# Designing a minibinder for a type III secretion chaperone

A surface that mixes oily side chains, charges and an exposed strand edge poses a chemical problem: a binder has to cover the nonpolar parts without stranding polar groups away from water. The site on this type III secretion system chaperone from Succinivibrio was such a surface, built from helices, loops and a short strand.

Target sequence: MKSDELLKQLGEVLNIELSFTENGYCSVLFDEDEVVFEKFGSQLYLISELGKIQDNMQVLRRVLSANYLGEESGQATISIKEEDDTFVMHRIIDGDIPYPDFEKVLIIFLKAVRYWKEWISIPFPEDADKKNEASVRPDFSIMVDQLS

Starting binder, 68 residues: GRRVYVAVVRITEDEDGNLSMRRVAPYVRDDDDDAARELEERYPPWPYDDGNYWYVMVRVEIEEDDDD

Predicted structure:
């Protein structure tokens, strides 16, 4: 119910009628980044696929580090969806928060999705001698500072 | 059938760090690909390291029926 109101108000901002399907989700494409809104009980989930898993220790370690206290994940969680072999970002929010707070959460989520999709899309070398490749990727902390 | 609706929003950060989203362009239908492309050219995509505002193109696919 309250998640329905958040989605309705987002639709009013966009001037596009938004509603959950019978299965309780709504998909919206922000540039090239798809966000799925899913209601579950009193909660609203924001979900976006980030890309195929690079099964590389440095990549996996960096992604796990990004989740620490939500500092580099935009307060979201980056997980592995085993069935699709993909990294997925999600955030769970209370469906009864005020719309302006939801809008802020959504914007932060979109910036985190954009950053991590770009970061993940850069192939990481399998050769251990080329560990410096990760140092040329953009730093999410700089992006978050620009938002504050 | 299905129809794709398009909007362009501007995301703004004010001096106090408040983030907000405001629509800045009319929607177009999915059978008007030239109009959607023109919107992308007029409102460049999210700048990585520029300013305190960004443009995002939002697309929503909606299932339409004749009863609407």
């Amino acid at each position: 119910m309250k998640s329905d109101e958040l989605l309705k108000q987002l639709g009013e901002v966009l001037n596009i009628e938004l509603s959950f399907t019978e299965n309780g989700y709504c998909s919206v494409l922000f540039d090239e980044d798809e966000v799925v809104f899913e209601k579950f009980g009193s909660q609203l989930y924001l979900i976006s696929e980030l890309g195929k898993i690079q099964d590389n220790m440095q990549v996996l370690r960096r992604v796990l580090s990004a989740n620490y206290l939500g500092e580099e994940s935009g307060q979201a969680t980056i997980s592995i969806k085993e069935e699709d072999d993909t990294f997925v970002m999600h955030r769970i929010i209370d469906g009864d928060i005020p719309y302006p707070d939801f809008e802020k959460v959504l914007i932060i989520f979109l910036k985190a999705v954009r950053y991590w999709k770009e970061w993940i899309s850069i192939p990481f070398p399998e050769d251990a001698d080329k560990k410096n490749e990760a140092s040329v990727r953009p730093d999410f902390s700089i992006m978050v500072d620009q938002l504050s | 059938g299905r129809r794709v609706y398009v909007a362009v929003v501007r995301i703004t950060e004010d001096e106090d760090g408040n983030l907000s989203m405001r629509r800045v362009a009319p929607y177009v239908r999915d059978d008007d690909d030239d109009a959607a492309r023109e919107l992308e050219e007029r409102y460049p995509p999210w700048p990585y390291d520029d300013g305190n505002y960004w443009y995002v193109m939002v697309r929503v696919e909606i299932e339409e029926d004749d009863d609407d």

All structures and effects on binding here came from computer prediction, so they are presumably reasonable guesses, but none was measured. Each variant was made from the best design so far, and every replacement was in the binder.

## Glutamine in place of Leu19

Leu19, on the binder's second strand, rested against target Lys104, Ile107 and Ile108. From what the model said, glutamine likely diminished binding greatly. No reliable bound arrangement emerged, perhaps because a polar amide is poor cover for two isoleucines.

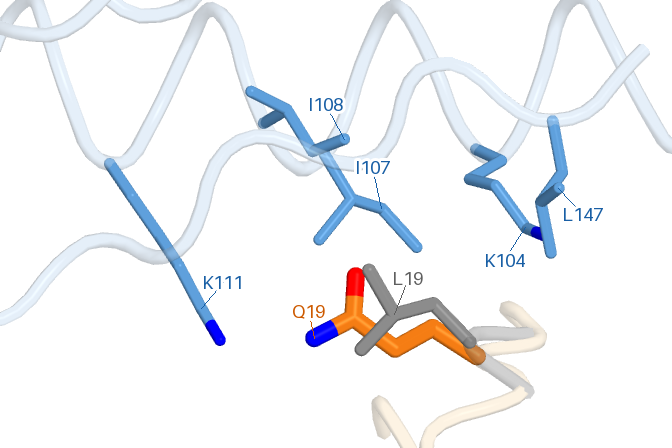
Glutamine in place of Leu19 near target Lys104, Ile107 and Ile108, with the old side chain gray, the new one orange and target residues blue. The close-ups each come from a single predicted structure, whose polar contacts are dashed; the text counts only contacts that most of the models share.

## Alanine in place of Val56

Val56, on the third strand, lay against target Phe30. For the alanine variant, predicted binding deteriorated sharply. The model could not place it with confidence. Losing two methyl groups probably removed both cover for the aromatic ring and valine's preference for strands.

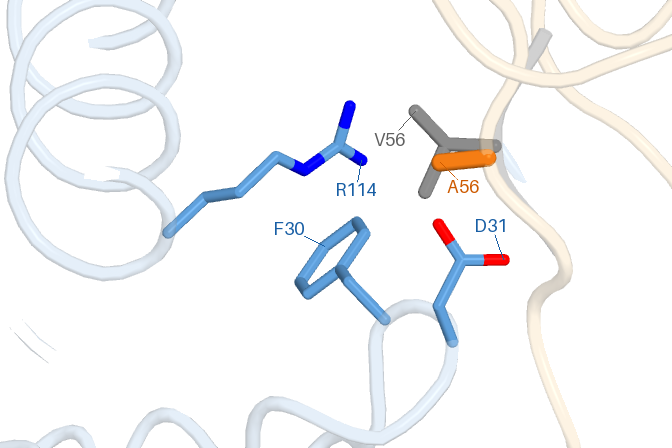
Alanine in place of Val56, near target Phe30 and Asp31.

## Lysine in place of Met21, glutamine in place of Met57

Met21, on the second strand, touched target Glu103 and Ile107, and its backbone hydrogen-bonded to Glu103. Met57, on the third, bonded through its backbone to target Asp31. The modelled variant engaged the target far less strongly than the best design so far, and its position was uncertain. A charge beside Ile107 may have been costly, but the two replacements could not be separated.

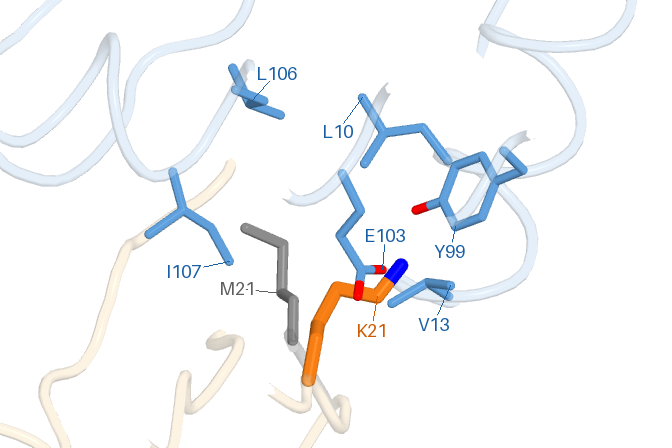
Lysine in place of Met21, overlaid on the earlier design's pose, near target Glu103 and Ile107.

## Serine in place of Tyr5, methionine in place of Ala7, leucine in place of Ile62

On the first strand, Tyr5 leaned on target Ile16, while Ala7 grazed target Leu14 and Ile16. Ile62, on the third, skimmed target Ile16 and Glu17. According to the prediction, this variant bound worse. Met7 settled against Leu14 and Ile16, but Ser5 and Leu62 made no lasting contact, and binder Arg23 left Leu14. The losses apparently outweighed the added packing.

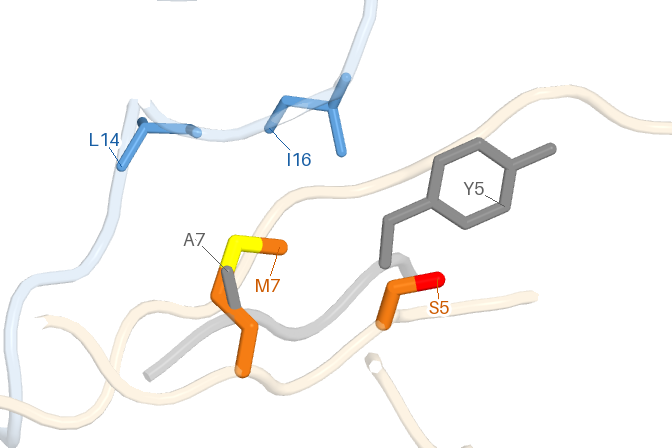
Methionine in place of Ala7 and serine in place of Tyr5, near target Leu14 and Ile16.

## Serine in place of Tyr5

Here the tyrosine on target Ile16 was replaced alone. The variant behaved in the model as a compromised binder. Ser5 still touched Ile16, and binder Ala7 joined it, but small side chains presumably covered less than the ring had. This replacement could have accounted for the preceding result.

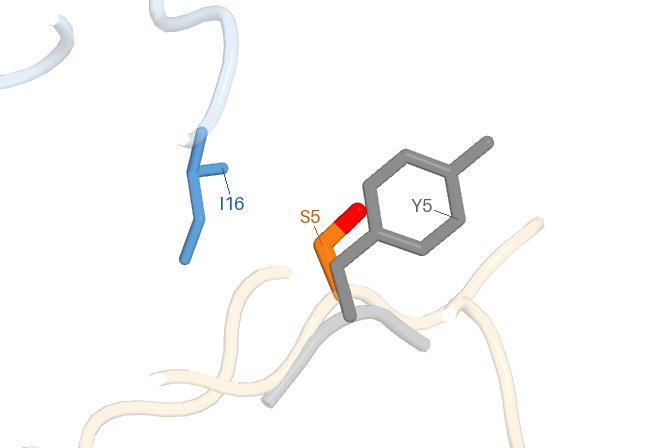
Serine in place of Tyr5, beside target Ile16.

## Phenylalanine in place of Tyr5, arginine in place of Leu19

Tyr5 covered target Ile16, and Leu19 met target Lys104, Ile107 and Ile108. This binder was predicted to underperform the best design so far by a wide margin, and no dependable complex appeared. Arginine was the likelier cause, since it brought positive charge near Lys104 and glutamine had already fared badly there.

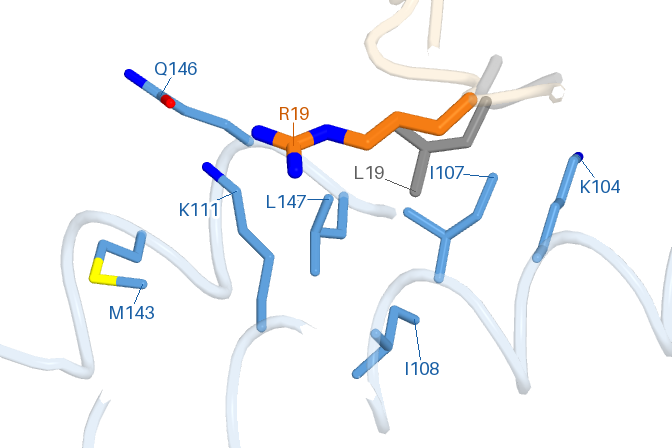
Arginine in place of Leu19, near target Lys104, Ile107 and Ile108.

## Asparagine in place of Arg23

Arg23, on the second strand, lay against target Leu14 and Asn15. From what the model said, asparagine likely enhanced binding. Asn23 kept touching Leu14 and hydrogen-bonded to its backbone, while binder Trp54 reached target Ile107. A short amide can probably make such a bond with little loss of freedom. This variant became the best design so far.

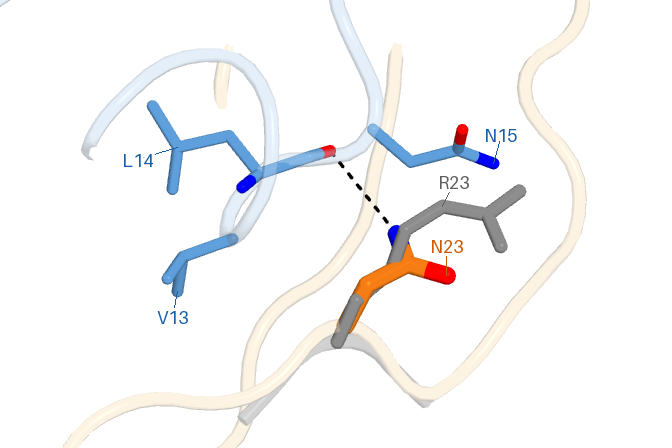
Asparagine in place of Arg23, near target Val13, Leu14 and Asn15.

## Aspartate in place of Glu13, isoleucine in place of Leu19, alanine in place of Met21

Binder Glu13, on the first strand, only brushed target Lys111. Leu19 and Met21 shared target Ile107 and touched its helical neighbors. For this variant, predicted binding deteriorated. Asp13 formed a salt bridge with Lys111, but Ile19 lost target Lys104 and Ile108, and Ala21 lost Ile107. The ion pair seemingly could not repay the thinner packing.

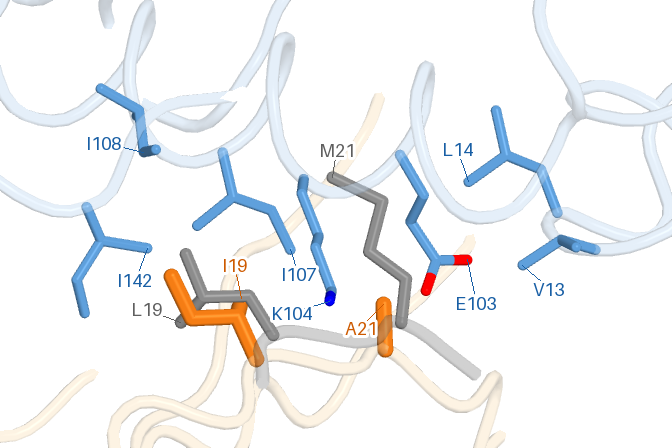
Isoleucine in place of Leu19 and alanine in place of Met21, near target Glu103, Lys104, Ile107 and Ile108.

## Proline in place of Val56

Val56 sat against target Phe30. The modelled proline variant engaged the target much less strongly than the best design so far. Pro56 still touched Phe30, while binder Trp54 shifted from target Ile107 to Leu110. Proline lacks a backbone NH and may have distorted the strand. Together with alanine, it suggested that nonpolar character alone was insufficient here.

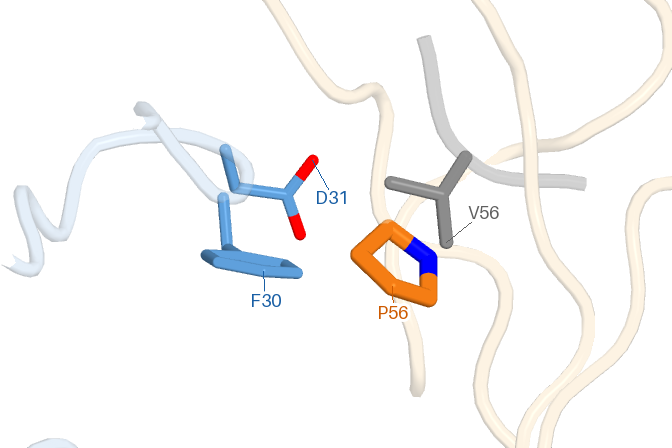
Proline in place of Val56, near target Phe30 and Asp31.

## Valine in place of Ala36, threonine in place of Met57

Ala36, in the binder's helix, had no regular target contact, and Met57 bonded through its backbone to target Asp31. According to the prediction, this variant bound far better. The contacts did not explain why: Thr57 kept the same bonds, and Val36 stayed off the interface. Threonine's branched side chain may have steadied the strand, but neither replacement was tested alone. Both were carried forward.

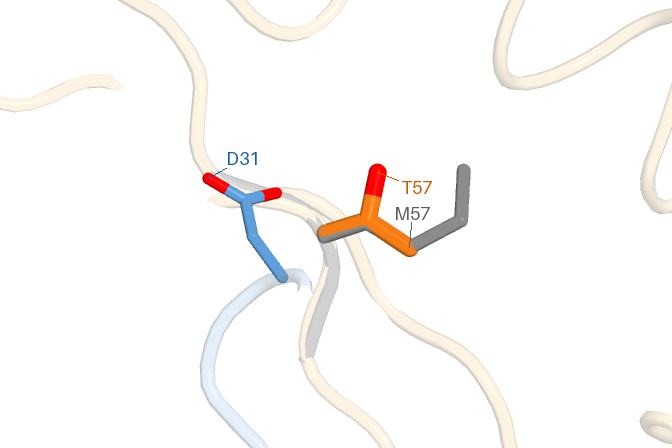
Threonine in place of Met57, beside target Asp31.

## Threonine in place of Ser20, leucine in place of Tyr55

Ser20, on the second strand, grazed target Glu103 and Ile107, and Tyr55, on the third, grazed target Asp31. The variant behaved in the model as a poorer binder. Both positions stayed marginal, and binder Trp54 gained target Leu110 and Arg114, so the contacts left the decline unexplained.

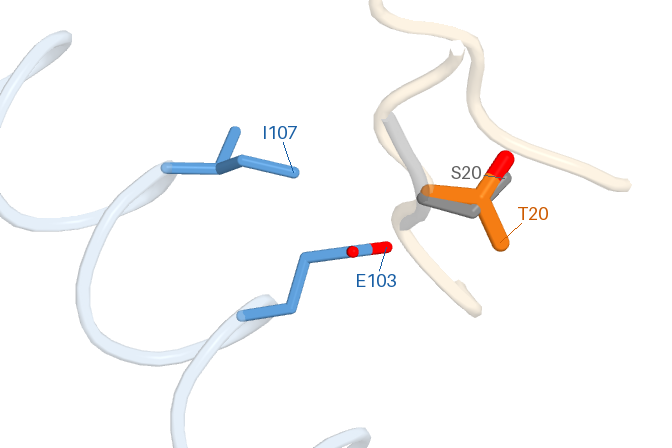
Threonine in place of Ser20, near target Glu103 and Ile107.

## Isoleucine in place of Met21, tyrosine in place of Arg59

Met21 now touched target Val13, Glu103 and Ile107. Arg59, on the third strand, lay against target Leu29 and paired with its backbone. This binder was predicted to fall far short of the best design so far. Both new residues kept those contacts, and binder Tyr27 bonded to the backbone of target Leu14, but binder Val60 lost target Val28. The pairing of the strands may have loosened.

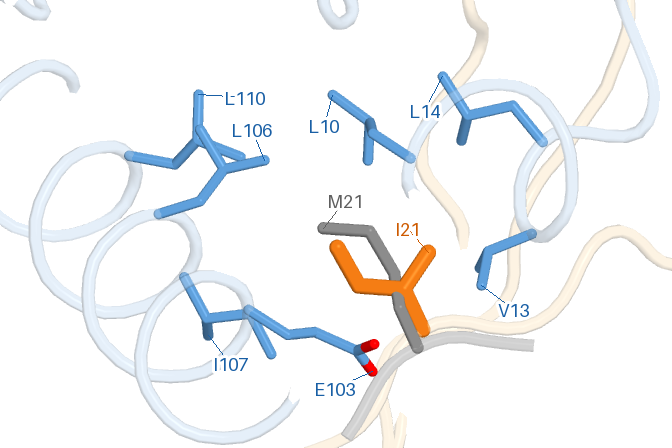
Isoleucine in place of Met21, near target Val13, Glu103 and Ile107.

## Phenylalanine in place of Tyr48, methionine in place of Arg59

Tyr48, in a loop, had no lasting target contact, while Arg59 paired with target Leu29. From what the model said, these replacements likely diminished binding greatly. Met59 kept Leu29, Phe48 reached target Lys111, and binder Asn23 gained contacts. However, binder Tyr5 lost target Ile16 and Met21 lost target Val13, suggesting a less favorable seating.

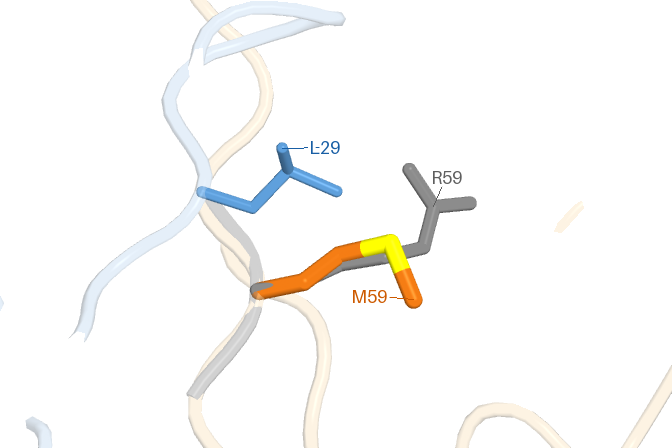
Methionine in place of Arg59, beside target Leu29.

## Alanine in place of Met21, tyrosine in place of Arg59

Met21 spanned target Val13, Glu103 and Ile107, and Arg59 met target Leu29. For this variant, predicted binding deteriorated steeply. Ala21 retained only Glu103, and although Tyr59 kept Leu29, binder Val60 again lost target Val28. Every variant lacking Arg59 had fared badly, hinting that its charge or shape mattered, though it was never replaced alone.

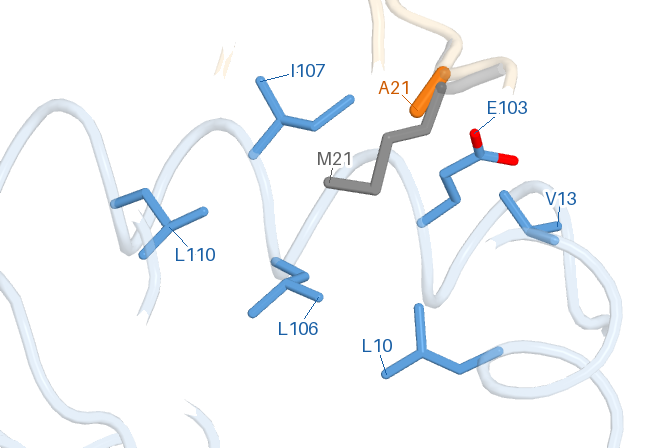
Alanine in place of Met21, near target Val13, Glu103 and Ile107.

## Methionine in place of Tyr5, lysine in place of Ala7, proline in place of Leu19

Tyr5 and Ala7 both touched target Ile16, and Leu19 covered target Ile107 and Ile108. The modelled variant engaged the target far less strongly than the best design so far. Lys7 bonded to the backbone of target Leu14, but Met5 lost steady contact, and Pro19 exchanged Ile108 for target Lys104. Reduced nonpolar cover and a proline within a strand were both plausible causes.

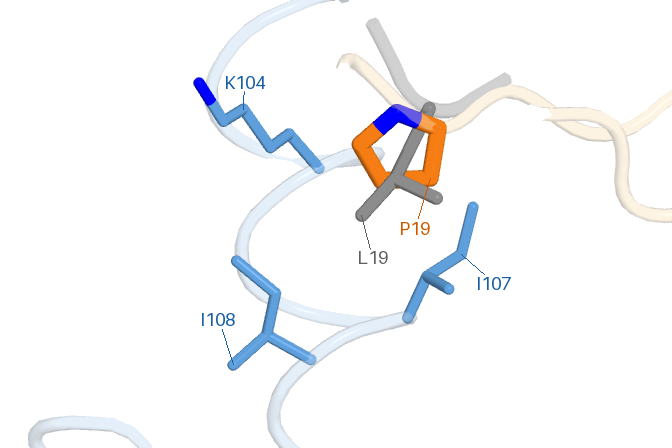
Proline in place of Leu19, near target Lys104, Ile107 and Ile108.

## Threonine in place of Ser20, valine in place of Tyr27, glycine in place of Asp50

Ser20 skimmed target Glu103 and Ile107. Of the two loop residues, Tyr27 touched target Ile16 and Asp50 had no steady partner. According to the prediction, this variant bound better than the best design so far. Val27 touched target Asn15 as well as Ile16, while Thr20 stayed marginal and Gly50 remained uninvolved. Compact valine may have fitted the target loop more closely, although the credit could not be assigned. All three replacements were kept.

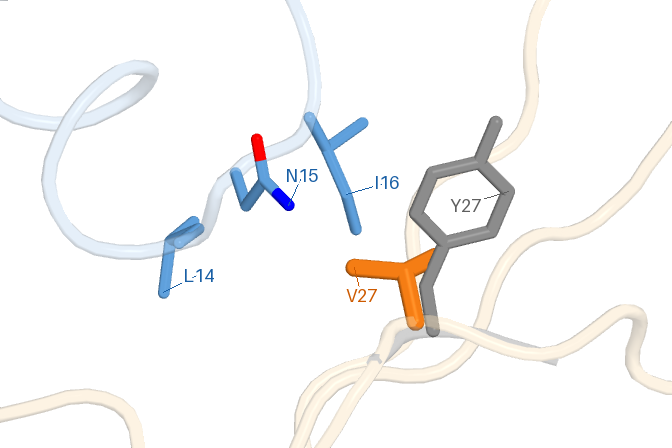
Valine in place of Tyr27, near target Leu14, Asn15 and Ile16.

## Tyrosine in place of Ala7, arginine in place of Thr57

Ala7 lightly brushed target Leu14 and Ile16, and Thr57 bonded through its backbone to target Asp31. The variant behaved in the model as a weakened binder. Arg57 added a salt bridge to Asp31, and Tyr7 lay against target Asn15 and Ile16. Yet binder Tyr5 lost Ile16, Leu19 lost target Lys104, and Met21 moved from target Val13 to Leu14 and Leu106. The added bulk may have disturbed the existing fit.

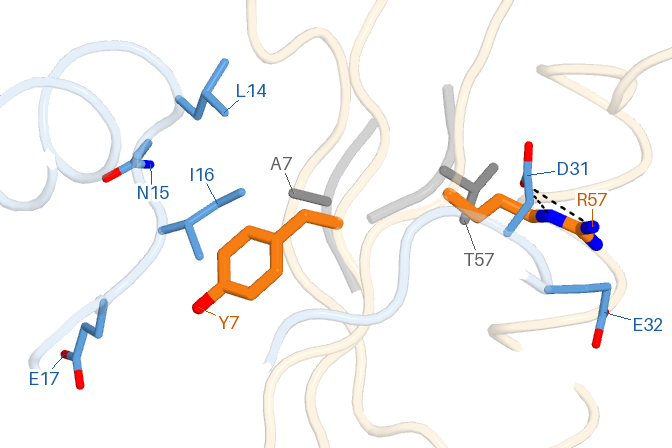
Arginine in place of Thr57 and tyrosine in place of Ala7, near target Asn15, Ile16 and Asp31.

## Tyrosine in place of Thr20, histidine in place of Pro45, phenylalanine in place of Val58

Thr20 grazed target Glu103 and Ile107, and the loop residue Pro45 grazed target Asp31. Val58, on the third strand, rested on target Leu14 and Phe30. This binder was predicted to underperform the best design so far severely. Tyr20 and His45 stayed peripheral, while Phe58 additionally reached target Ile16, Leu18 and Val28. Binder Val27 lost target Asn15 and Ile16, and Met21 lost target Val13, so the ring may have wedged neighboring contacts apart.

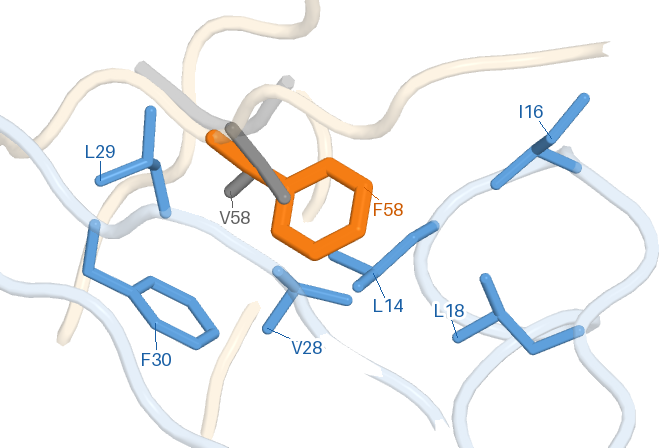
Phenylalanine in place of Val58, among target Leu14, Ile16, Leu18, Val28 and Phe30.

## The final design and what this target wants

The best design overall carried threonine in place of Ser20, asparagine in place of Arg23, valine in place of Tyr27, valine in place of Ala36, glycine in place of Asp50 and threonine in place of Met57. It had a confidently modelled interface and was predicted to bind far better than the starting binder.

Final sequence: GRRVYVAVVRITEDEDGNLTMRNVAPVVRDDDDDAVRELEERYPPWPYDGGNYWYVTVRVEIEEDDDD

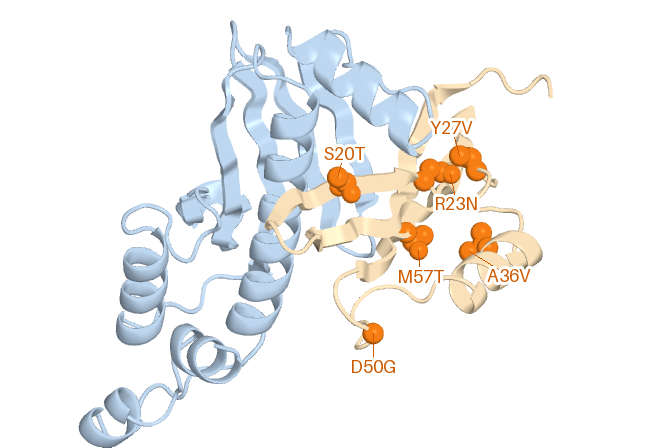
The whole final complex, with the target pale blue, the binder pale orange and the side chains that differ from the start as orange spheres.

The predictions favored a binder strand paired with the target's strand edge, with the backbones of Thr57 and Arg59 bonding to target Asp31 and Leu29. Branched valines at binder positions 56, 58 and 60 covered target Phe30, Leu14, Ile16, Leu18 and Val28. Against the target helix around Ile107, they favored leucine at binder position 19 and, less certainly, methionine at 21. Beside target Leu14 to Ile16, they favored tyrosine at binder position 5, a short hydrogen-bonding amide at 23 and possibly valine at 27.

The predictions argued against polar residues at binder position 19, alanine or proline at 56, and serine at 5. On evidence from combined replacements only, they also discouraged replacing Arg59 or placing a large ring at 58. Extra contacts and new salt bridges were no assurance of better predicted binding when the established nonpolar packing suffered.